# A minibinder against Methanosarcina pirin

The starting design was a 63-residue minibinder that lay against pirin from Methanosarcina, pairing its strands with the target's.

Target sequence: MEITTIVLEGEITHEDNMGNRGVLGKEEVQCITTGRGIEHSEFNRGKEPLRFYQIWISPYKNNLEPAYSKKKFEPSGWKNRLLPLASGQGFEDALKINADVTIYRASLEKENKLHFNSKEGRFVFIYISNGELSVNGQSLRQGDQARFDEEETIHLETATSAELVLIDIPVNQVNI

Starting binder: MEVRRRKKSEIDEDAAVQFRRIPIAKDKDGKDFVLRFAYTMKPGAKVVESVDENFNITVELFG

Folding the sequences together gives this model.
Amino acid sequence: MEITTIVLEGEITHEDNMGNRGVLGKEEVQCITTGRGIEHSEFNRGKEPLRFYQIWISPYKNNLEPAYSKKKFEPSGWKNRLLPLASGQGFEDALKINADVTIYRASLEKENKLHFNSKEGRFVFIYISNGELSVNGQSLRQGDQARFDEEETIHLETATSAELVLIDIPVNQVNI
Amino acid sequence: MEVRRRKKSEIDEDAAVQFRRIPIAKDKDGKDFVLRFAYTMKPGAKVVESVDENFNITVELFG
Repeated sequence: MEITTIVLEGEITHEDNMGNRGVLGKEEVQCITTGRGIEHSEFNRGKEPLRFYQIWISPYKNNLEPAYSKKKFEPSGWKNRLLPLASGQGFEDALKINADVTIYRASLEKENKLHFNSKEGRFVFIYISNGELSVNGQSLRQGDQARFDEEETIHLETATSAELVLIDIPVNQVNI
Repeated sequence: MEVRRRKKSEIDEDAAVQFRRIPIAKDKDGKDFVLRFAYTMKPGAKVVESVDENFNITVELFG
């Protein structure tokens, strides 16, 4: 499994049975290649609530060498733009994962607009993590999802503010 | 475009660990290809996640 962890609030104290240990703070991203299998723990040893996403992706090859990577991303890097955090599609500044998938983050300010061109052969998933987002003219709120299985331009805007995650996935592996 | 709305009845606000499992995509055999977990963890809570050789996922909650 390829495992991507994104800390939104608080901190994780993490351990696994591959010998990886550490603390993952706000705005940090962690990628794990498990290879044959692992046990992994997340512990909130802080005084505040911990909020994080974890995205589990089947690799395109079994029995890969176990790997661990971590990077802190500056909030200015995803303000009013879609920033690749983790990718198998060759993004230079993203953490590398062993799947044909890219995970993006964006924050969007009032009266700002973004677009994303969903290409042929892709499935696009969008999750609203905070605020309100108009997606192709349809209003979504925190916890809502939008899913796209056709080639099209996806238009994003907000009247207030929004935070989102976008995942670009090969369509031949989508169960519609 | 498919839109899926969040349902408030799916949240246990009193739990030390709140998590939501969101299947995103499946492979040709109907197994999860991309899966999302969203966690909220109170101070002192712990989660243990395991994956086996067949990509079976086990989640244990402590807190």

Binder strand 1 ran beside target Gln145 and Arg147, strand 3 followed target Leu50 to Ser58, and strand 4 followed target Ile38 to Asn44. All structures and mutational effects described here came from computation, with no experimental measurement. Each round mutated the best binder so far, called the baseline.

## Side chains along the paired strands

In round 1, V3I+F33R left predicted affinity about the same. Binder Ile3 rested on target Gln138 and Leu140, as valine had. Binder Phe33 had packed against target Ile57, Ser58, Ile169, Pro170 and Gln173, with a backbone hydrogen bond to Ser58. Arginine only grazed this largely nonpolar patch, so the contacts did not explain the absence of a penalty.

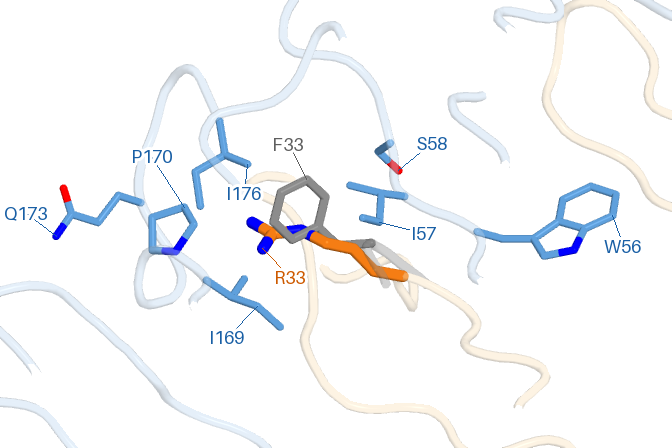
F33R near target Ile57, Ser58 and Pro170, with the old side chain gray, the new one orange and target residues blue. Each close-up shows one of several predicted models, with close polar atoms joined by dashes; the discussion ignores those that don't recur across predictions.

Round 2, R5N+V48H, made little difference to predicted binding. Binder Arg5 had formed a salt bridge with target Asp144 and a hydrogen bond to the Ser139 backbone; asparagine hydrogen-bonded to Asp144 instead. Binder His48 stayed against target Glu39 and added a bond to Ser41, possibly offsetting the lost charge pair.

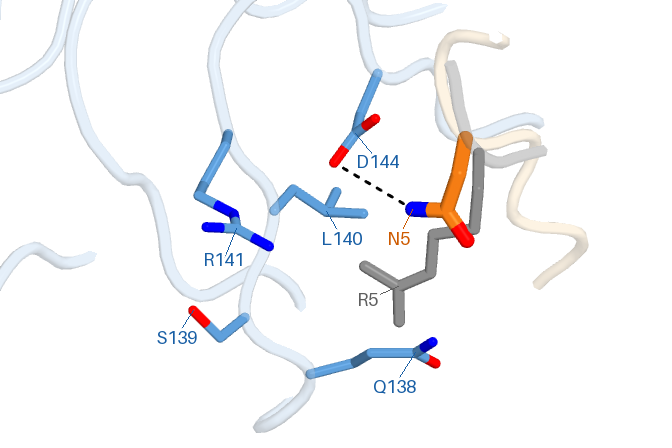
R5N beside target Ser139 and Asp144.

With V48S+V51Y in round 3, predicted affinity held steady. Binder Tyr51 reached beyond valine's partners, target Thr34 and Trp56, to pack against Met1, Gly37 and Ile38, and it hydrogen-bonded to Thr34. However, the small binder Ser48 left target Glu39, and binder Glu53 lost target Arg36. Gains and losses may have cancelled.

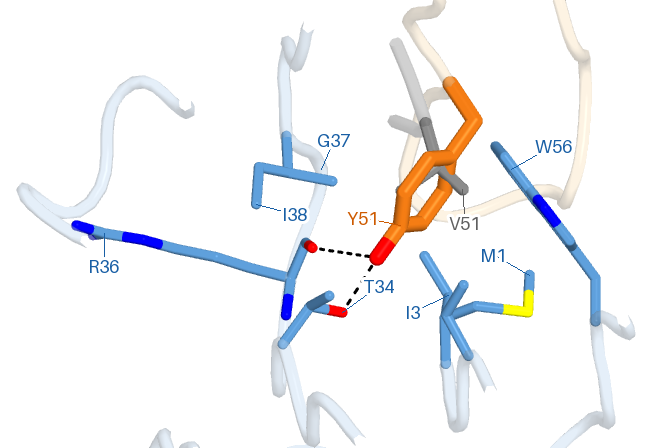
V51Y among target Met1, Thr34, Ile38 and Trp56.

Round 4 introduced R4Q+R5H, and predicted binding was essentially unchanged. Binder Gln4 replaced a close approach of like charges with a hydrogen bond to target Arg147, while binder His5 exchanged the salt bridge to target Asp144 for a hydrogen bond. Removing both a repulsion and an attraction plausibly evened out.

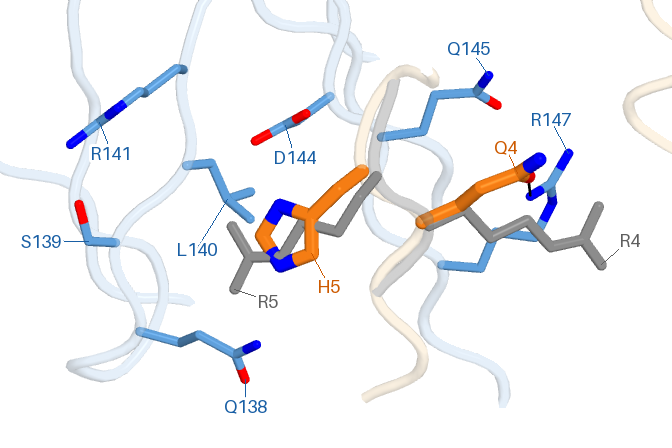
R4Q+R5H near target Asp144, Gln145 and Arg147.

K28Q+K46P, in round 5, lowered predicted affinity. Binder Gln28 only brushed the target, and binder Pro46 retained lysine's contact with target Phe43. Elsewhere, binder Phe33 lost its backbone bond to target Ser58, and binder Val34 left target Ile57. Proline lacks an amide hydrogen and restricts the backbone, so it may have strained strand 4, although it was not tested alone.

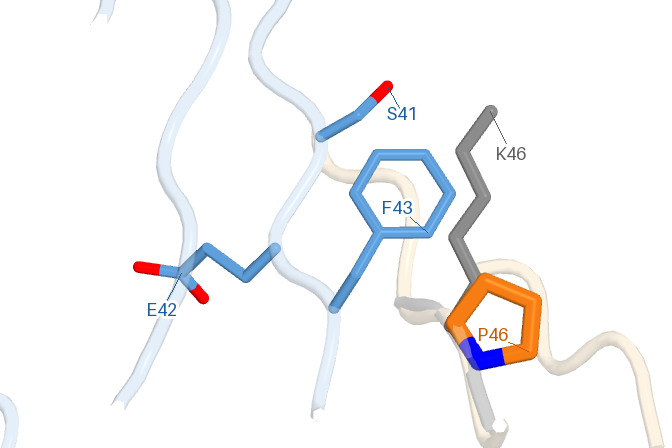
K46P beside target Ser41, Glu42 and Phe43.

## Around target Trp56 and Ser58

Round 6, F33Y+S50W, produced no clear change in predicted affinity. Binder Tyr33 preserved the backbone bond to target Ser58 and most of phenylalanine's packing, though not against target Ile57. Binder Trp50 leaned on target Glu39, which serine had hardly reached, but this brought the pair no net benefit.

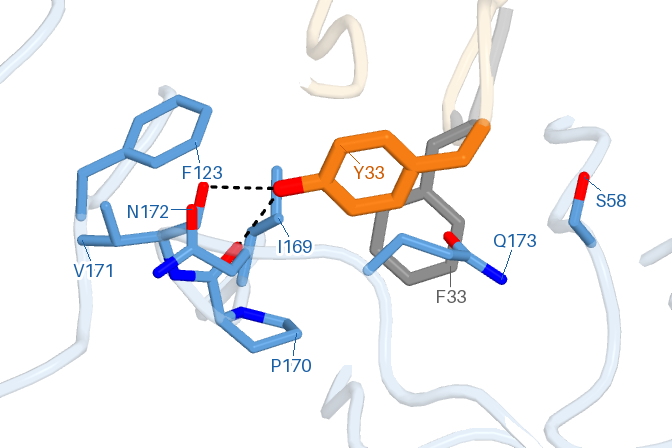
F33Y near target Ser58, Ile169, Pro170 and Gln173.

After V34L+D52V in round 7, predicted binding was weaker. Binder Val34 had packed against target Ile57 and Ile169. Leucine instead met target Trp56 and took over the backbone bond previously made there by binder Leu35, suggesting an unfavorable shift in strand pairing. Binder position 52 remained at the margin of the interface.

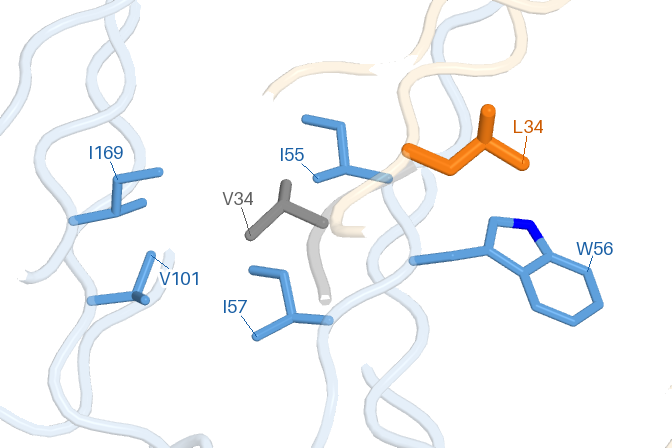
V34L among target Trp56, Ile57 and Ile169.

Round 8, F33D+P43L, brought a large predicted loss. The variant could not be placed on the target reliably, leaving its contacts unknown. Binder Phe33 had lain against target Ile57, Ile169 and Pro170, a setting probably ill suited to a short, charged aspartate. Binder Pro43, formerly against target Lys47 and Glu48, may have shaped the loop between strands 3 and 4. Either mutation could have been responsible.

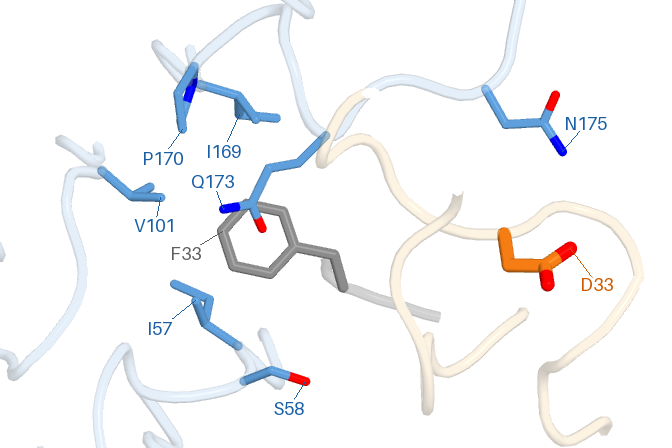
F33D laid onto the earlier design's pose, near target Ile57, Ile169 and Pro170.

In round 9, F33L+D52K decreased predicted affinity. Although hydrophobic, binder Leu33 made only glancing contacts where the ring had packed closely. Binder Lys52 remained peripheral but put a positive charge near target Arg36. Since arginine had also given up the ring's packing without a net penalty, that loss alone was an incomplete explanation.

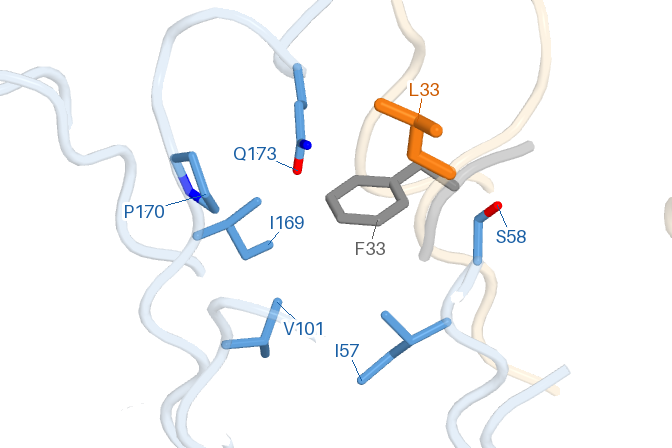
F33L near target Ile57, Ser58 and Gln173.

## Binder strand 4 and its neighbors

Round 10 tested K46M+D52N, with similar predicted affinity to the baseline. Binder Met46 kept target Phe43 and also reached Ser41, whereas binder Asn52, like aspartate, scarcely met target Arg36 and Gly37. Neither original charge appeared essential.

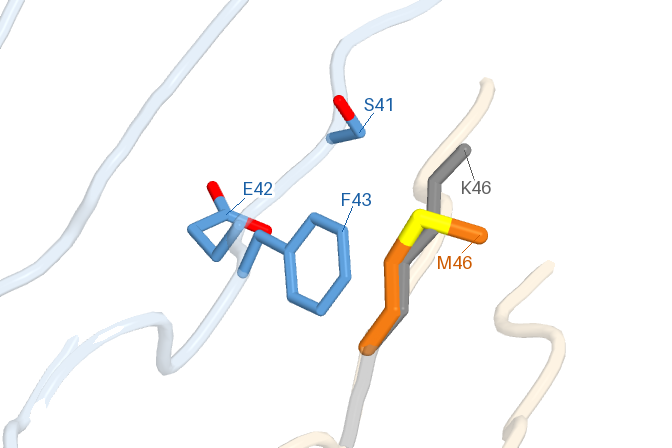
K46M alongside target Ser41 and Phe43.

With F37N+E53W in round 11, predicted binding was much weaker. Binder Phe37 had packed against target Trp56 and made a backbone bond to Gln54. Asparagine did neither, bonding to target Tyr127 instead, and binder Phe33 and Val34 also lost contacts. Binder Trp53 preserved glutamate's interactions with target Arg36. This pointed to a displaced strand 3, without isolating the cause.

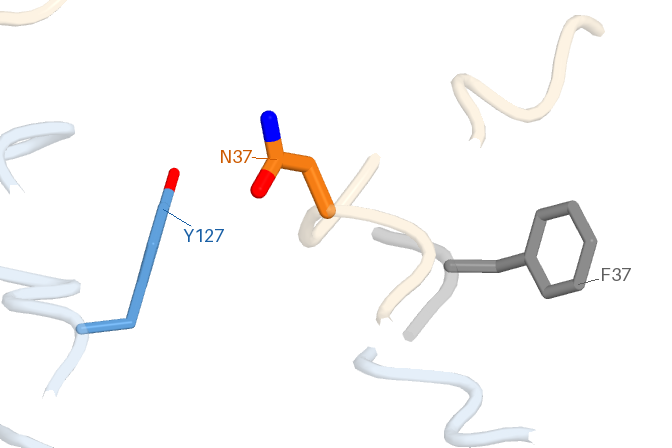
F37N near target Tyr127, with the old binder laid onto the new pose.

A25N+E49F gave a predicted loss in round 12. Binder Asn25 left target Val174 and bonded to the Pro170 backbone. Binder Phe49 removed a negative charge near target Glu42 and spread across His40, Glu42, Gln54 and Trp56. The ring may have suited these mostly polar neighbors poorly, or the cost may have come from strand 3, whose backbone pairing changed.

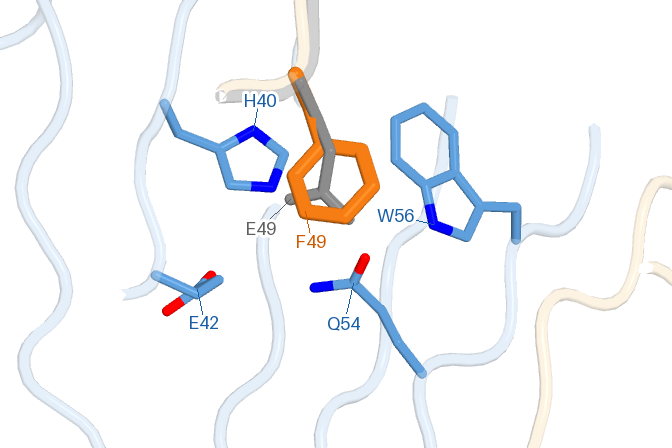
E49F among target His40, Glu42, Gln54 and Trp56.

Round 13, D32H+V48T, left predicted binding roughly level. Binder His32 still bonded to target Ser58 through its backbone, and binder Thr48, shaped much like valine, stayed against target Glu39. Binder Phe33 lost its own bond to target Ser58, so that loss did not always signal lower predicted affinity. The starting design remained the baseline.

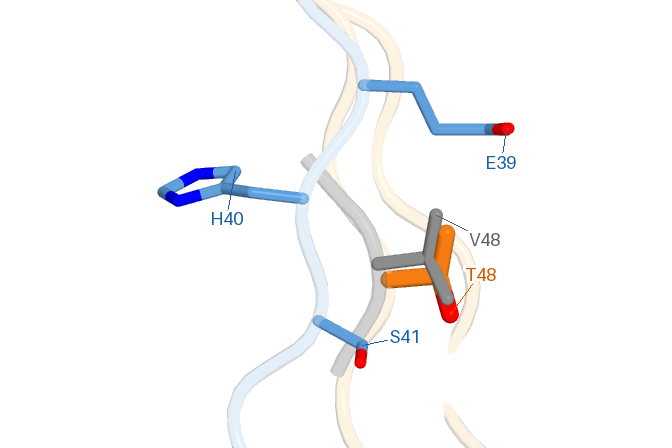
V48T beside target Glu39, His40 and Ser41.

## Across binder strands 2, 3 and 4

In round 14, R20H+F33Y increased predicted affinity, and the variant became the baseline. Binder Arg20 had only skimmed target Gly143, and histidine made no lasting contact. Binder Tyr33 retained the backbone bond to target Ser58 and packed against Ile169, Pro170 and, unlike in round 6, Ile57. Binder Arg4 and Lys26 also reached target Ile176. Because F33Y had been neutral alongside S50W, tyrosine alone could not be credited.

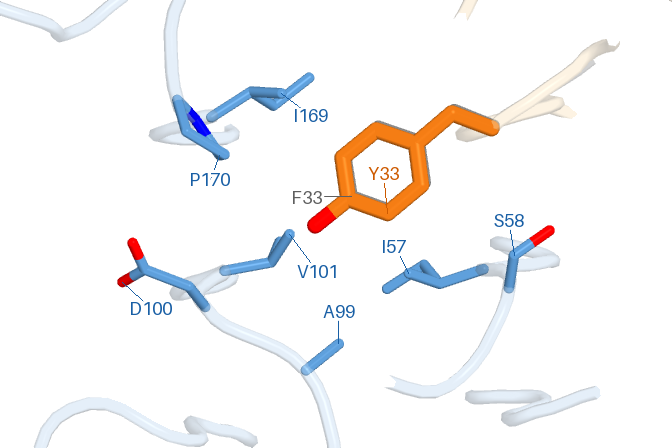
F33Y among target Ile57, Ser58, Ile169 and Pro170.

Round 15 added E2P+E49R to this baseline, and predicted affinity was lower. Binder Arg49 kept glutamate's hydrogen bonds to target His40 and Gln54 and turned the repulsion with Glu42 into a salt bridge. Binder Pro2 maintained the backbone bond to target Arg147, but the contacts with target Ile176 disappeared. The local contacts did not explain the outcome; strain from proline in strand 1 was one possibility.

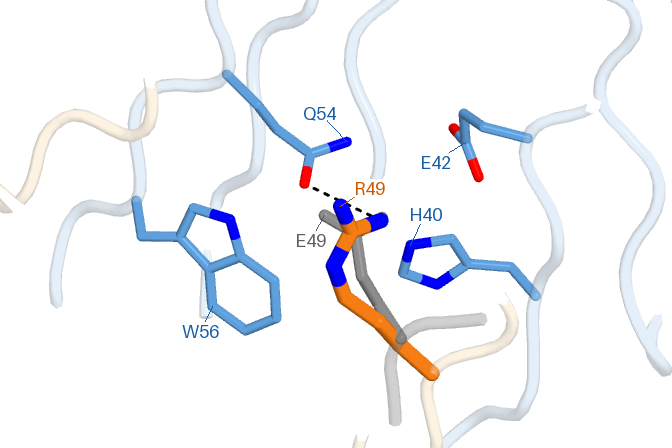
E49R near target His40, Glu42, Gln54 and Trp56.

A25N+V51F weakened predicted binding in round 16. Binder Asn25 met target Phe123, where alanine had merely brushed Ile169. Binder Phe51 kept valine's contacts and added target Met1 and Ile3, while binder Tyr33 and Thr40 lost some packing. A ring at position 51 had been tolerated in round 3, whereas both pairs containing A25N gave predicted losses. The polar asparagine was therefore a suspect, though an unproven one.

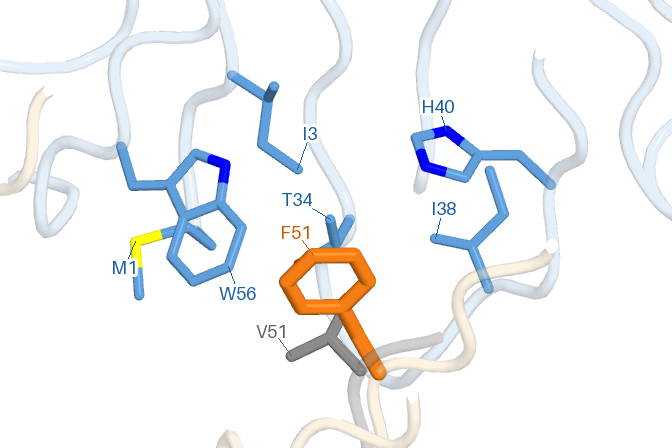
V51F among target Met1, Ile3, Thr34, Ile38 and Trp56.

Round 17, R36D+M41V, yielded higher predicted affinity, and both mutations were kept. Binder Asp36 stayed against target Tyr53 and Ile55, gained a hydrogen bond to Tyr53 and gave up arginine's contact with Tyr127. Binder Ile22 now packed against target Phe125 and Tyr127, and binder Ile24 against target Phe123, perhaps because the shorter aspartate left room. Binder Val41, a residue well suited to strands, kept methionine's backbone bonds and its packing against target Leu50, while trading Phe52 for Asn44. The two contributions were not separated.

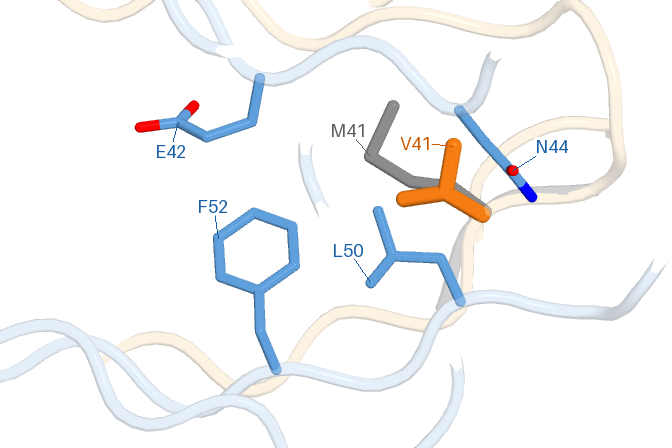
M41V near target Asn44, Leu50 and Phe52.

## The whole interface

The best design carried R20H+F33Y+R36D+M41V. Its predicted affinity was far higher than the starting design's, and its interface was modelled with confidence.

Final binder: MEVRRRKKSEIDEDAAVQFHRIPIAKDKDGKDYVLDFAYTVKPGAKVVESVDENFNITVELFG

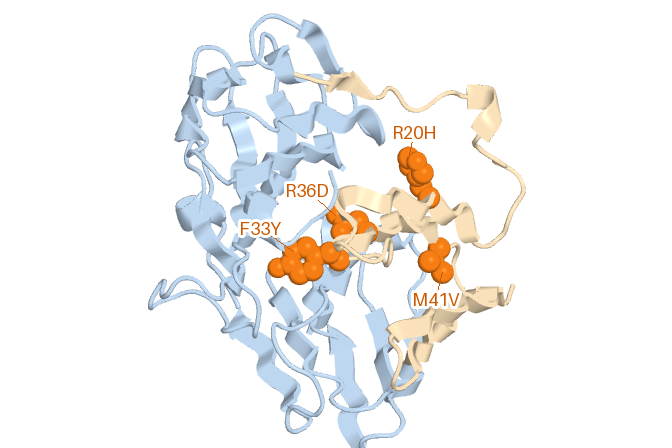
The final complex, with the target pale blue, the binder pale orange and the side chains changed by R20H+F33Y+R36D+M41V as orange spheres.

Since mutations came in pairs, preferences at single positions remained inferences. Above all, the predictions favored intact backbone pairing along binder strands 1, 3 and 4. On strand 3 they favored an aromatic ring at position 33 against target Ile57, Ile169 and Pro170, valine at 34, and phenylalanine at 37 against target Trp56. Binder Tyr33 did best together with His20. A short hydrogen-bond acceptor at binder position 36, facing target Tyr53, was favored together with valine at 41, in a design where binder Ile22 and Ile24 covered the aromatic patch of target Phe123, Phe125 and Tyr127. Binder positions 5 and 48 tolerated varied polar side chains.

The predictions disfavored pairs that put proline into a paired binder strand, asparagine at 25, leucine at 33 or 34, valine or lysine at 52, or phenylalanine or arginine at 49. The combinations most to avoid were F33D+P43L and F37N+E53W, each of which replaced a strand 3 ring with a small polar side chain. Extra packing or a new salt bridge did not guarantee stronger predicted binding.